# Redesigning a minibinder for a bacterial DUF2911 protein

Our target is a bacterial DUF2911 domain-containing protein.

Target sequence: MTKSVFLAAATLAASTIVFAQGKKKPLSPPAETSVTIGGKTLSVKYSAPSMRGRKIFGDGGVVSHDSTYPVWRAGANAATAFHTDADLDIAGLSVPKGDYTLFVLVNTDPWQLIISKQTGEWGLAYKQDMDLGRVRMTMAKPSSPIETYKITLSSAGGKSGKLQLEWENVIASVPITVK

Starting binder: SEEEYEKQEMEMYATIAKLVLKVIKKSGKKYDLKSLMKFIEKKMQLRDIELTEEQLKKIAKMVLKEEKKQ

Every structure and every change in binding here is a computer prediction, and none is measured.

## 1. E4G and E50V

We begin with binder Glu50, a loop residue that rests against target Pro26 and Leu27 and hydrogen-bonds to Asn77 and the backbone of Leu27 and Ser28. Glu4, in helix 1, has no lasting contact.

Predicted affinity is much lower, with no reliable binding pose. Valine cannot make glutamate's side-chain hydrogen bonds, though glycine may also weaken the helix.

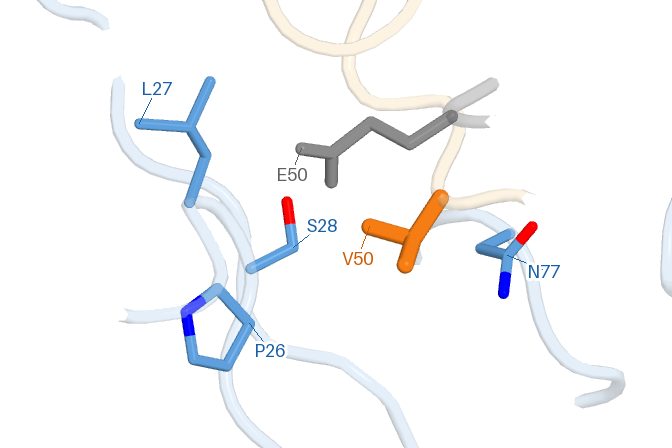
E50V beside target Pro26, Leu27, Ser28 and Asn77, with the old side chain gray, the new one orange and target residues blue. Throughout, dashed lines are the polar contacts of just the one model drawn; only those that persist from model to model count as bonds in the text.

## 2. D48Y and E50K

Our reference, the best design so far, remains the starting binder. Its Asp48 forms salt bridges with target Arg52 and Arg54 and touches Pro49 and Ala76. We mutate it along with Glu50.

The pair is predicted to be very harmful, and the pose becomes uncertain. Removing both acids and adding a positive charge probably suits this arginine-bearing patch poorly.

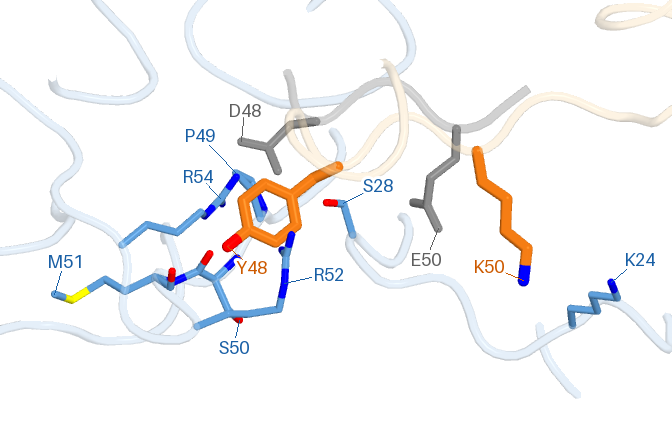
D48Y and E50K overlaid on the earlier pose, near target Ser28, Arg52 and Arg54.

## 3. M12L, I16P, R47E and I49A

Binder Met12 and Ile49 lie against target Trp122 and Leu124, Ile16 meets Leu124, and Arg47 grazes His65 and Arg73.

Predicted affinity falls sharply, and no convincing complex emerges. Alanine offers less hydrophobic surface and proline could break helix 1, but we cannot separate the effects.

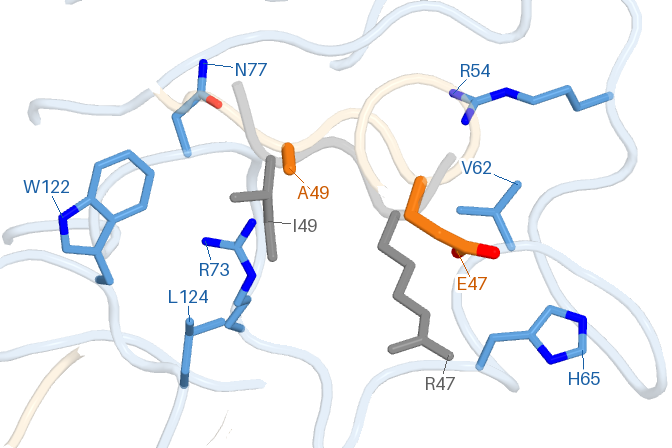
R47E and I49A overlaid on the earlier pose, near target His65, Arg73, Trp122 and Leu124.

## 4. E50F and L51I

We return to binder Glu50 and its hydrogen bonds, together with Leu51, which only brushes target Trp122.

This variant is predicted to be very harmful, with no dependable pose. Phenylalanine's ring presumably cannot stand in for a carboxylate facing backbone amides.

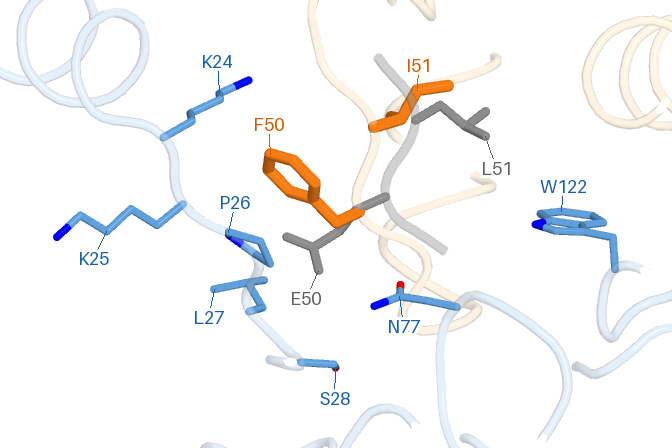
E50F and L51I with target Pro26, Leu27, Ser28, Asn77 and Trp122.

## 5. Q8K and M10Q

In helix 1, binder Gln8 touches target Gly120, while Met10 has no regular partner.

Predicted affinity is essentially unchanged. Lys8 lies against target Glu121 and Gln10 stays clear, so we seem simply to have traded one contact for another.

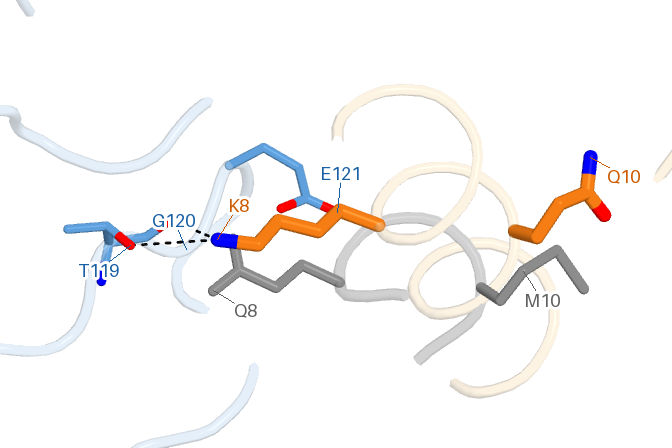
Q8K and M10Q with target Thr119, Gly120 and Glu121.

## 6. E4A and Q8K

Again we replace Gln8, beside target Gly120, this time with the noncontacting Glu4.

The mutations are predicted to be harmless, without improving on the reference. Lys8 touches Gly120 and hydrogen-bonds to the backbone of target Thr119, while Ala4 makes no contact. Glu4 looks dispensable, which turns suspicion toward E50V in our first variant.

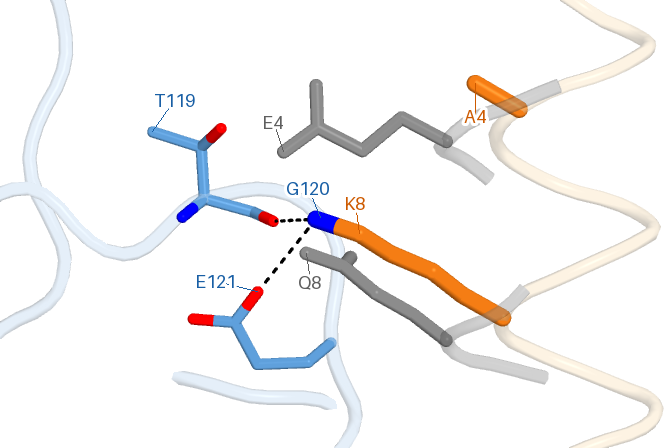
Q8K and E4A with target Thr119, Gly120 and Glu121.

## 7. I16L, L46A, E50A and Q55L

Besides Glu50, we change binder Ile16, against target Leu124; Leu46, whose backbone hydrogen-bonds to Arg54; and Gln55, which skims Trp122.

Predicted affinity is far lower, and the binder has no clear placement. Losing the Glu50 carboxylate is a recurring suspect, though the other mutations may contribute.

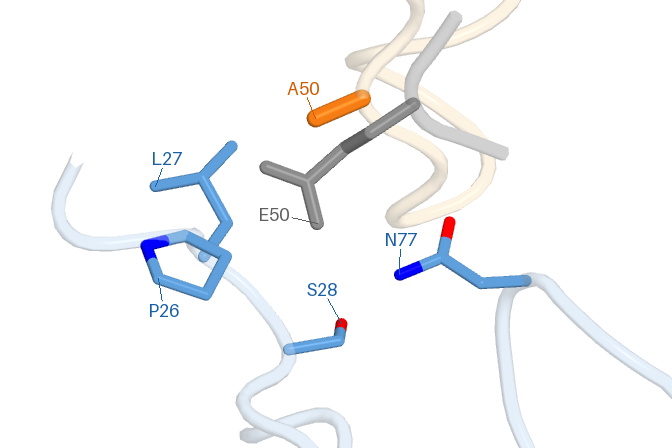
E50A overlaid on the earlier pose, with target Pro26, Leu27, Ser28 and Asn77.

## 8. Y5T and E50F

Binder Tyr5 leans on target Glu121 and hydrogen-bonds to it. We shorten it and again replace Glu50 beside target Leu27 and Ser28.

The combination is predicted to be very harmful, leaving no trustworthy pose. Phe50 has now fared badly with different companions, suggesting that it is the problem.

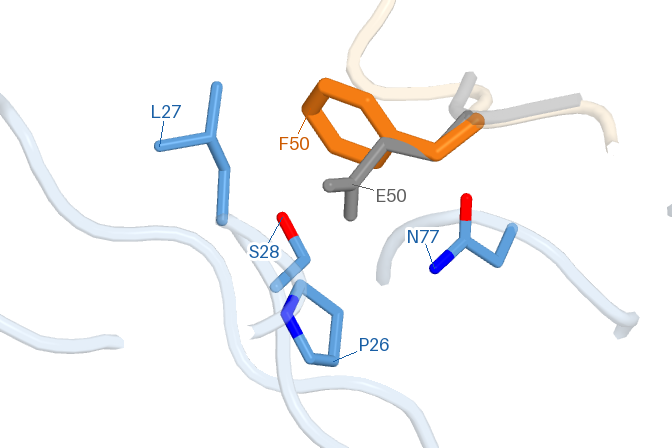
E50F with target Pro26, Leu27, Ser28 and Asn77.

## 9. E11Q and Q45L

Binder Glu11 has no stable contact, and Gln45, in helix 2, lightly touches target Leu27, Arg52 and Arg54.

Predicted affinity holds level. Gln11 stays clear and Leu45 only grazes Leu27 and Arg54, probably burying too little surface to matter.

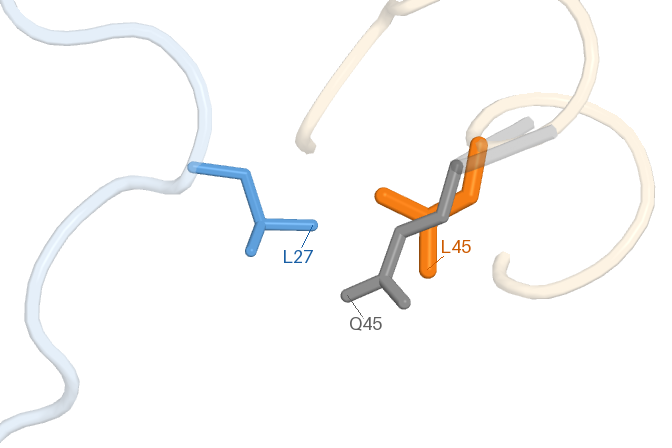
Q45L beside target Leu27.

## 10. Q8L, Q45W, D48Q and Q55V

Here we change binder Asp48, the partner of target Arg52 and Arg54, plus the glutamines near target Gly120, Leu27 and Trp122.

Predicted affinity drops steeply, with no credible pose. Gln48 lacks the charge for salt bridges, and bulky Trp45 might crowd the interface.

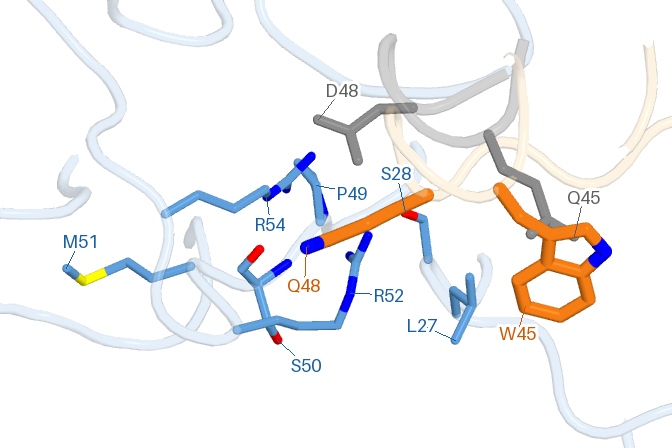
D48Q and Q45W overlaid on the earlier pose, near target Leu27, Arg52 and Arg54.

## 11. Y5K and D48V

These mutations replace binder Tyr5, at target Glu121, and Asp48, at the arginine pair.

They are predicted to be very harmful, and the pose is unresolved. Short, branched valine may give up the salt bridges without offering much in return, though losing Tyr5 could also count.

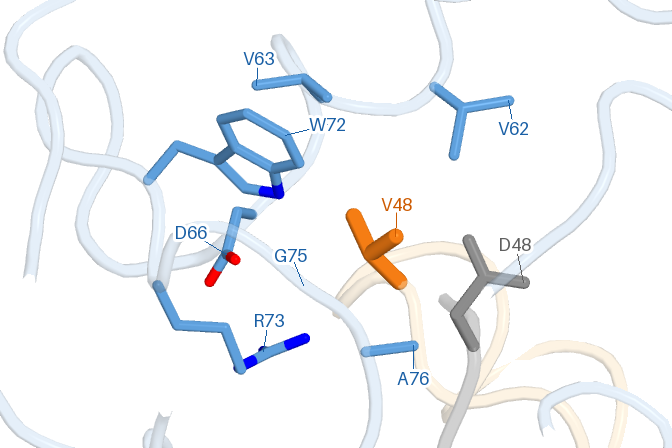
D48V near target Val62, Arg73 and Ala76.

## 12. E9Y and R47Q

Binder Glu9 has no persistent contact, and Arg47 just reaches target His65 and Arg73.

Predicted affinity is about the same. The pose shifts: Tyr9 meets target Trp122, and Leu46 meets His65. Gln47 lies along His65, Asp66 and Ser67, hydrogen-bonding to Ser67 and, through its backbone, to Arg73. Extra contacts need not bring a predicted gain.

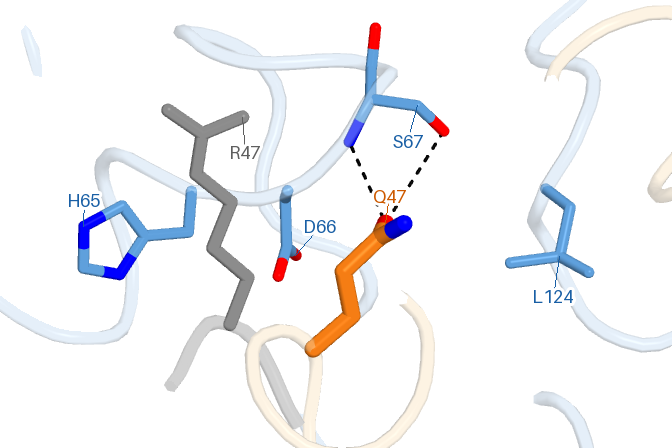
R47Q with target His65, Asp66, Ser67 and Leu124.

## 13. Q8K and I16V

We change binder Gln8, next to target Gly120, and trim Ile16, which rests on Leu124.

Predicted affinity is higher, and this becomes our reference. Lys8 still touches Gly120, while Val16 hardly reaches Leu124. Earlier variants with Q8K were neutral, hinting at Val16 or the combination, but the contacts do not explain the gain.

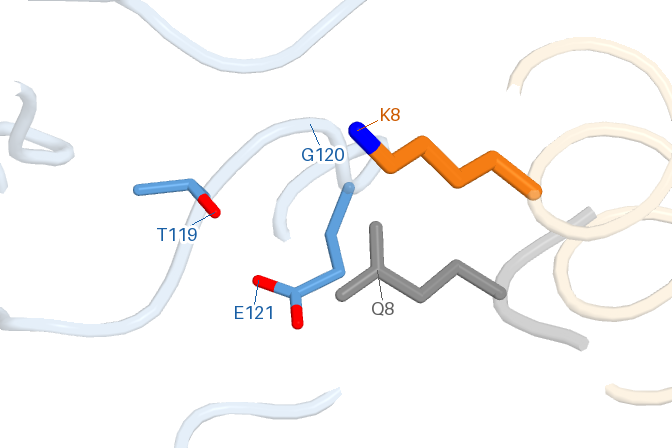
Q8K with target Thr119, Gly120 and Glu121.

## 14. E9I and D48M

In the new reference, binder Glu9 touches target Trp122, and Asp48 retains its salt bridges to Arg52 and Arg54.

The pair is predicted to be harmless but brings no gain, so the reference stands. Ile9 stays against Trp122. Met48 loses the salt bridges but contacts target Pro49, Val62, Ala76 and Trp167, with backbone hydrogen bonds to Arg73 and Asn77. Being long, flexible and nonpolar, methionine may compensate through packing in a way that tyrosine, glutamine and valine might not.

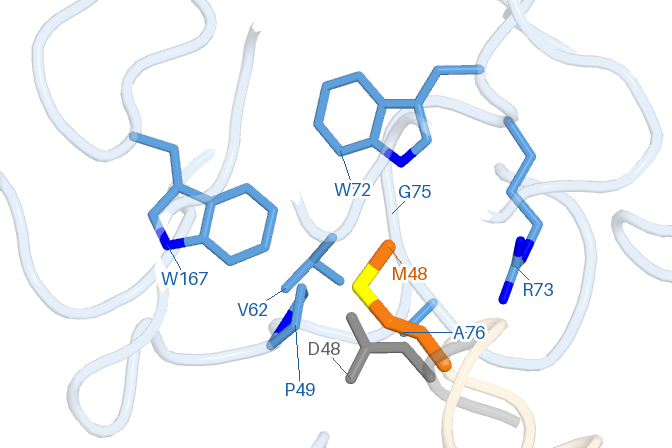
D48M among target Pro49, Val62, Ala76 and Trp167.

## 15. K43Y and M62I

Neither binder Lys43, in helix 2, nor Met62, in helix 3, has a regular contact with the target.

The mutations are predicted to be helpful, and we carry both forward. The pose shifts, yet neither new residue engages the target. Any effect is presumably indirect, perhaps through how the helices pack together.

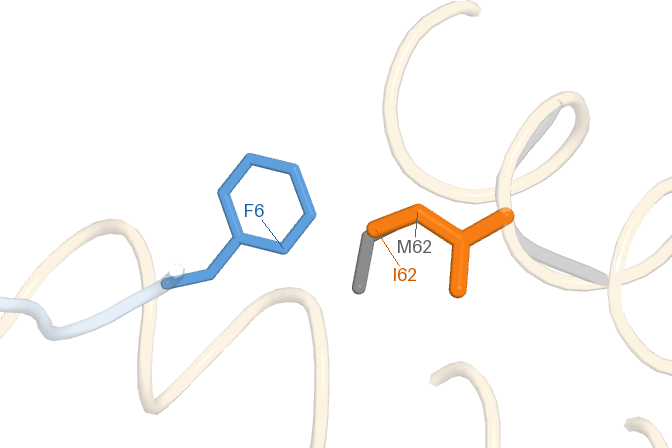
M62I with target Phe6, the old binder overlaid on the new pose.

## 16. E6L, E9I, M12Y and E50L

Binder Glu6 makes no contact, Glu9 brushes target Trp122, and Met12 rests on it. Glu50 still hydrogen-bonds to Leu27, Ser28 and Asn77.

Predicted affinity is much lower, without a reliable pose. Ile9 was tolerated before, so the lost Glu50 carboxylate is a likelier cause, with Tyr12 another candidate.

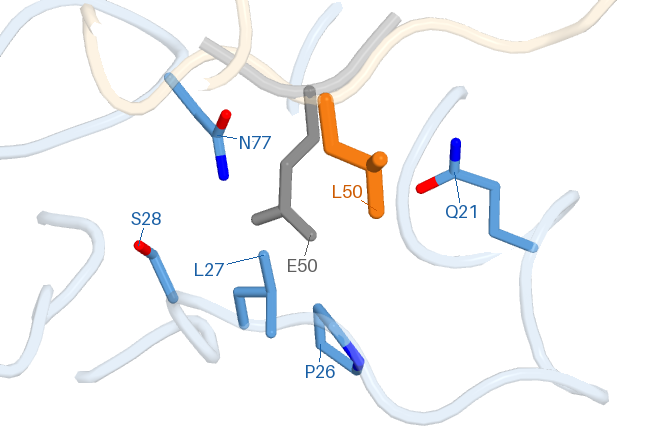
E50L overlaid on the earlier pose, with target Pro26, Leu27, Ser28 and Asn77.

## 17. V23P, K29I, L46E and I49Y

Binder Val23 and Lys29 have no lasting contacts. Leu46 grazes target Arg54 and Val62, and Ile49 sits against Arg73, Trp122 and Leu124.

Predicted affinity rises, and all four mutations enter the reference. Tyr49 keeps isoleucine's partners, adds target Asn77 and hydrogen-bonds to the backbone of Trp122. Glu46 hydrogen-bonds to Arg54 through its backbone, while Pro23 and Ile29 stay clear. As the pose shifts, binder Met12 regains Leu124, Lys8 leaves Gly120, and Arg47 loses a hydrogen bond to His65. Tyrosine's ring and hydroxyl offer a plausible explanation, but the mutation is not isolated.

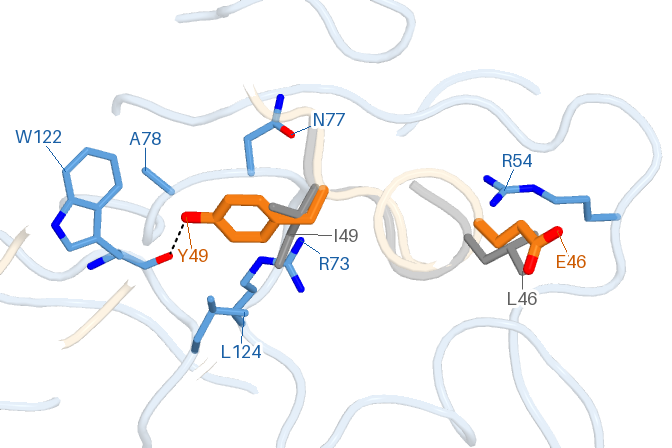
I49Y and L46E with target Arg54, Arg73, Asn77, Trp122 and Leu124.

## 18. Q45G, E46A, D48L and Y49F

Binder Gln45 now rests on target Leu27, Glu46 bonds to Arg54, Asp48 pairs with Arg52 and Arg54, and Tyr49 bonds to Trp122.

The set is predicted to be very harmful, and no convincing pose remains. It removes the salt bridges and the tyrosine hydroxyl together, while glycine may loosen helix 2. Branched leucine may also fit less well than methionine at position 48.

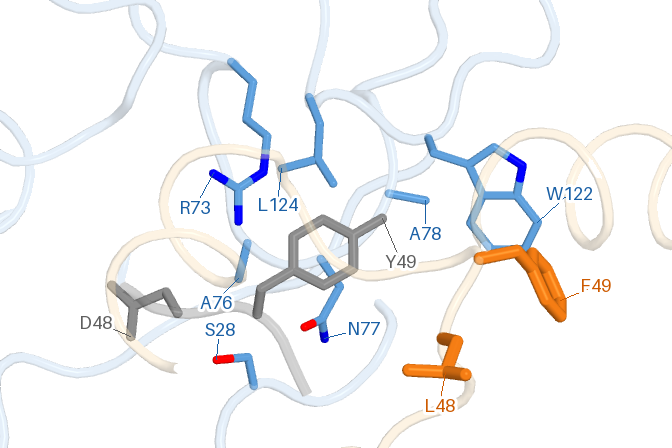
D48L and Y49F overlaid on the earlier pose, near target Arg73, Ala76, Asn77 and Trp122.

## What this target wants

The best design is variant 17, carrying Q8K, I16V, V23P, K29I, K43Y, L46E, I49Y and M62I. Its predicted affinity is far higher than the starting binder's, and its interface is modelled with confidence.

Final binder: SEEEYEKKEMEMYATVAKLVLKPIKKSGIKYDLKSLMKFIEKYMQERDYELTEEQLKKIAKIVLKEEKKQ

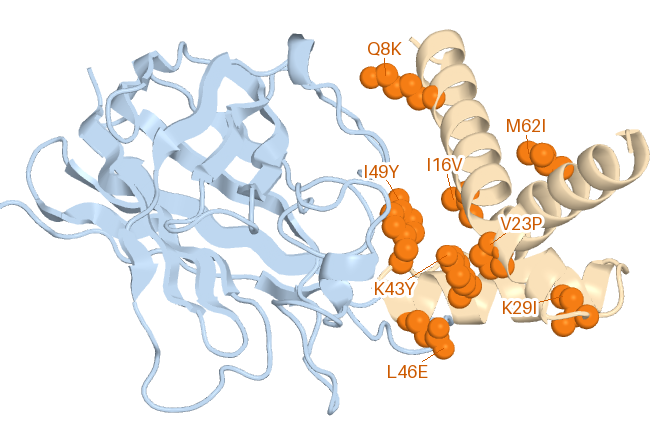
The final complex, with the target pale blue, the binder pale orange and the mutated side chains as orange spheres.

The predictions favor an interface centered on binder positions 48 to 50. Glutamate at 50 hydrogen-bonds to target Leu27, Ser28 and Asn77, and every variant replacing it fares far worse, although each carries other mutations. Aspartate at 48 pairs with target Arg52 and Arg54, with methionine the only tolerated alternative seen. At 49, the best design uses tyrosine, combining packing against target Trp122 and Leu124 with a hydrogen bond.

Around this loop, binder Met12 supplies hydrophobic contact with the same pair, and Glu9 touches Trp122. Lys8 and Glu41 form salt bridges with target Glu121 and Lys24, respectively, while Leu19 meets Ser67 and Gln45 meets Leu27.

The predictions argue against nonpolar or positive side chains at 50 and, less firmly, against aromatic, branched or neutral polar ones at 48. They favor keeping the loop's acids while varying its surroundings, including positions that never touch the target.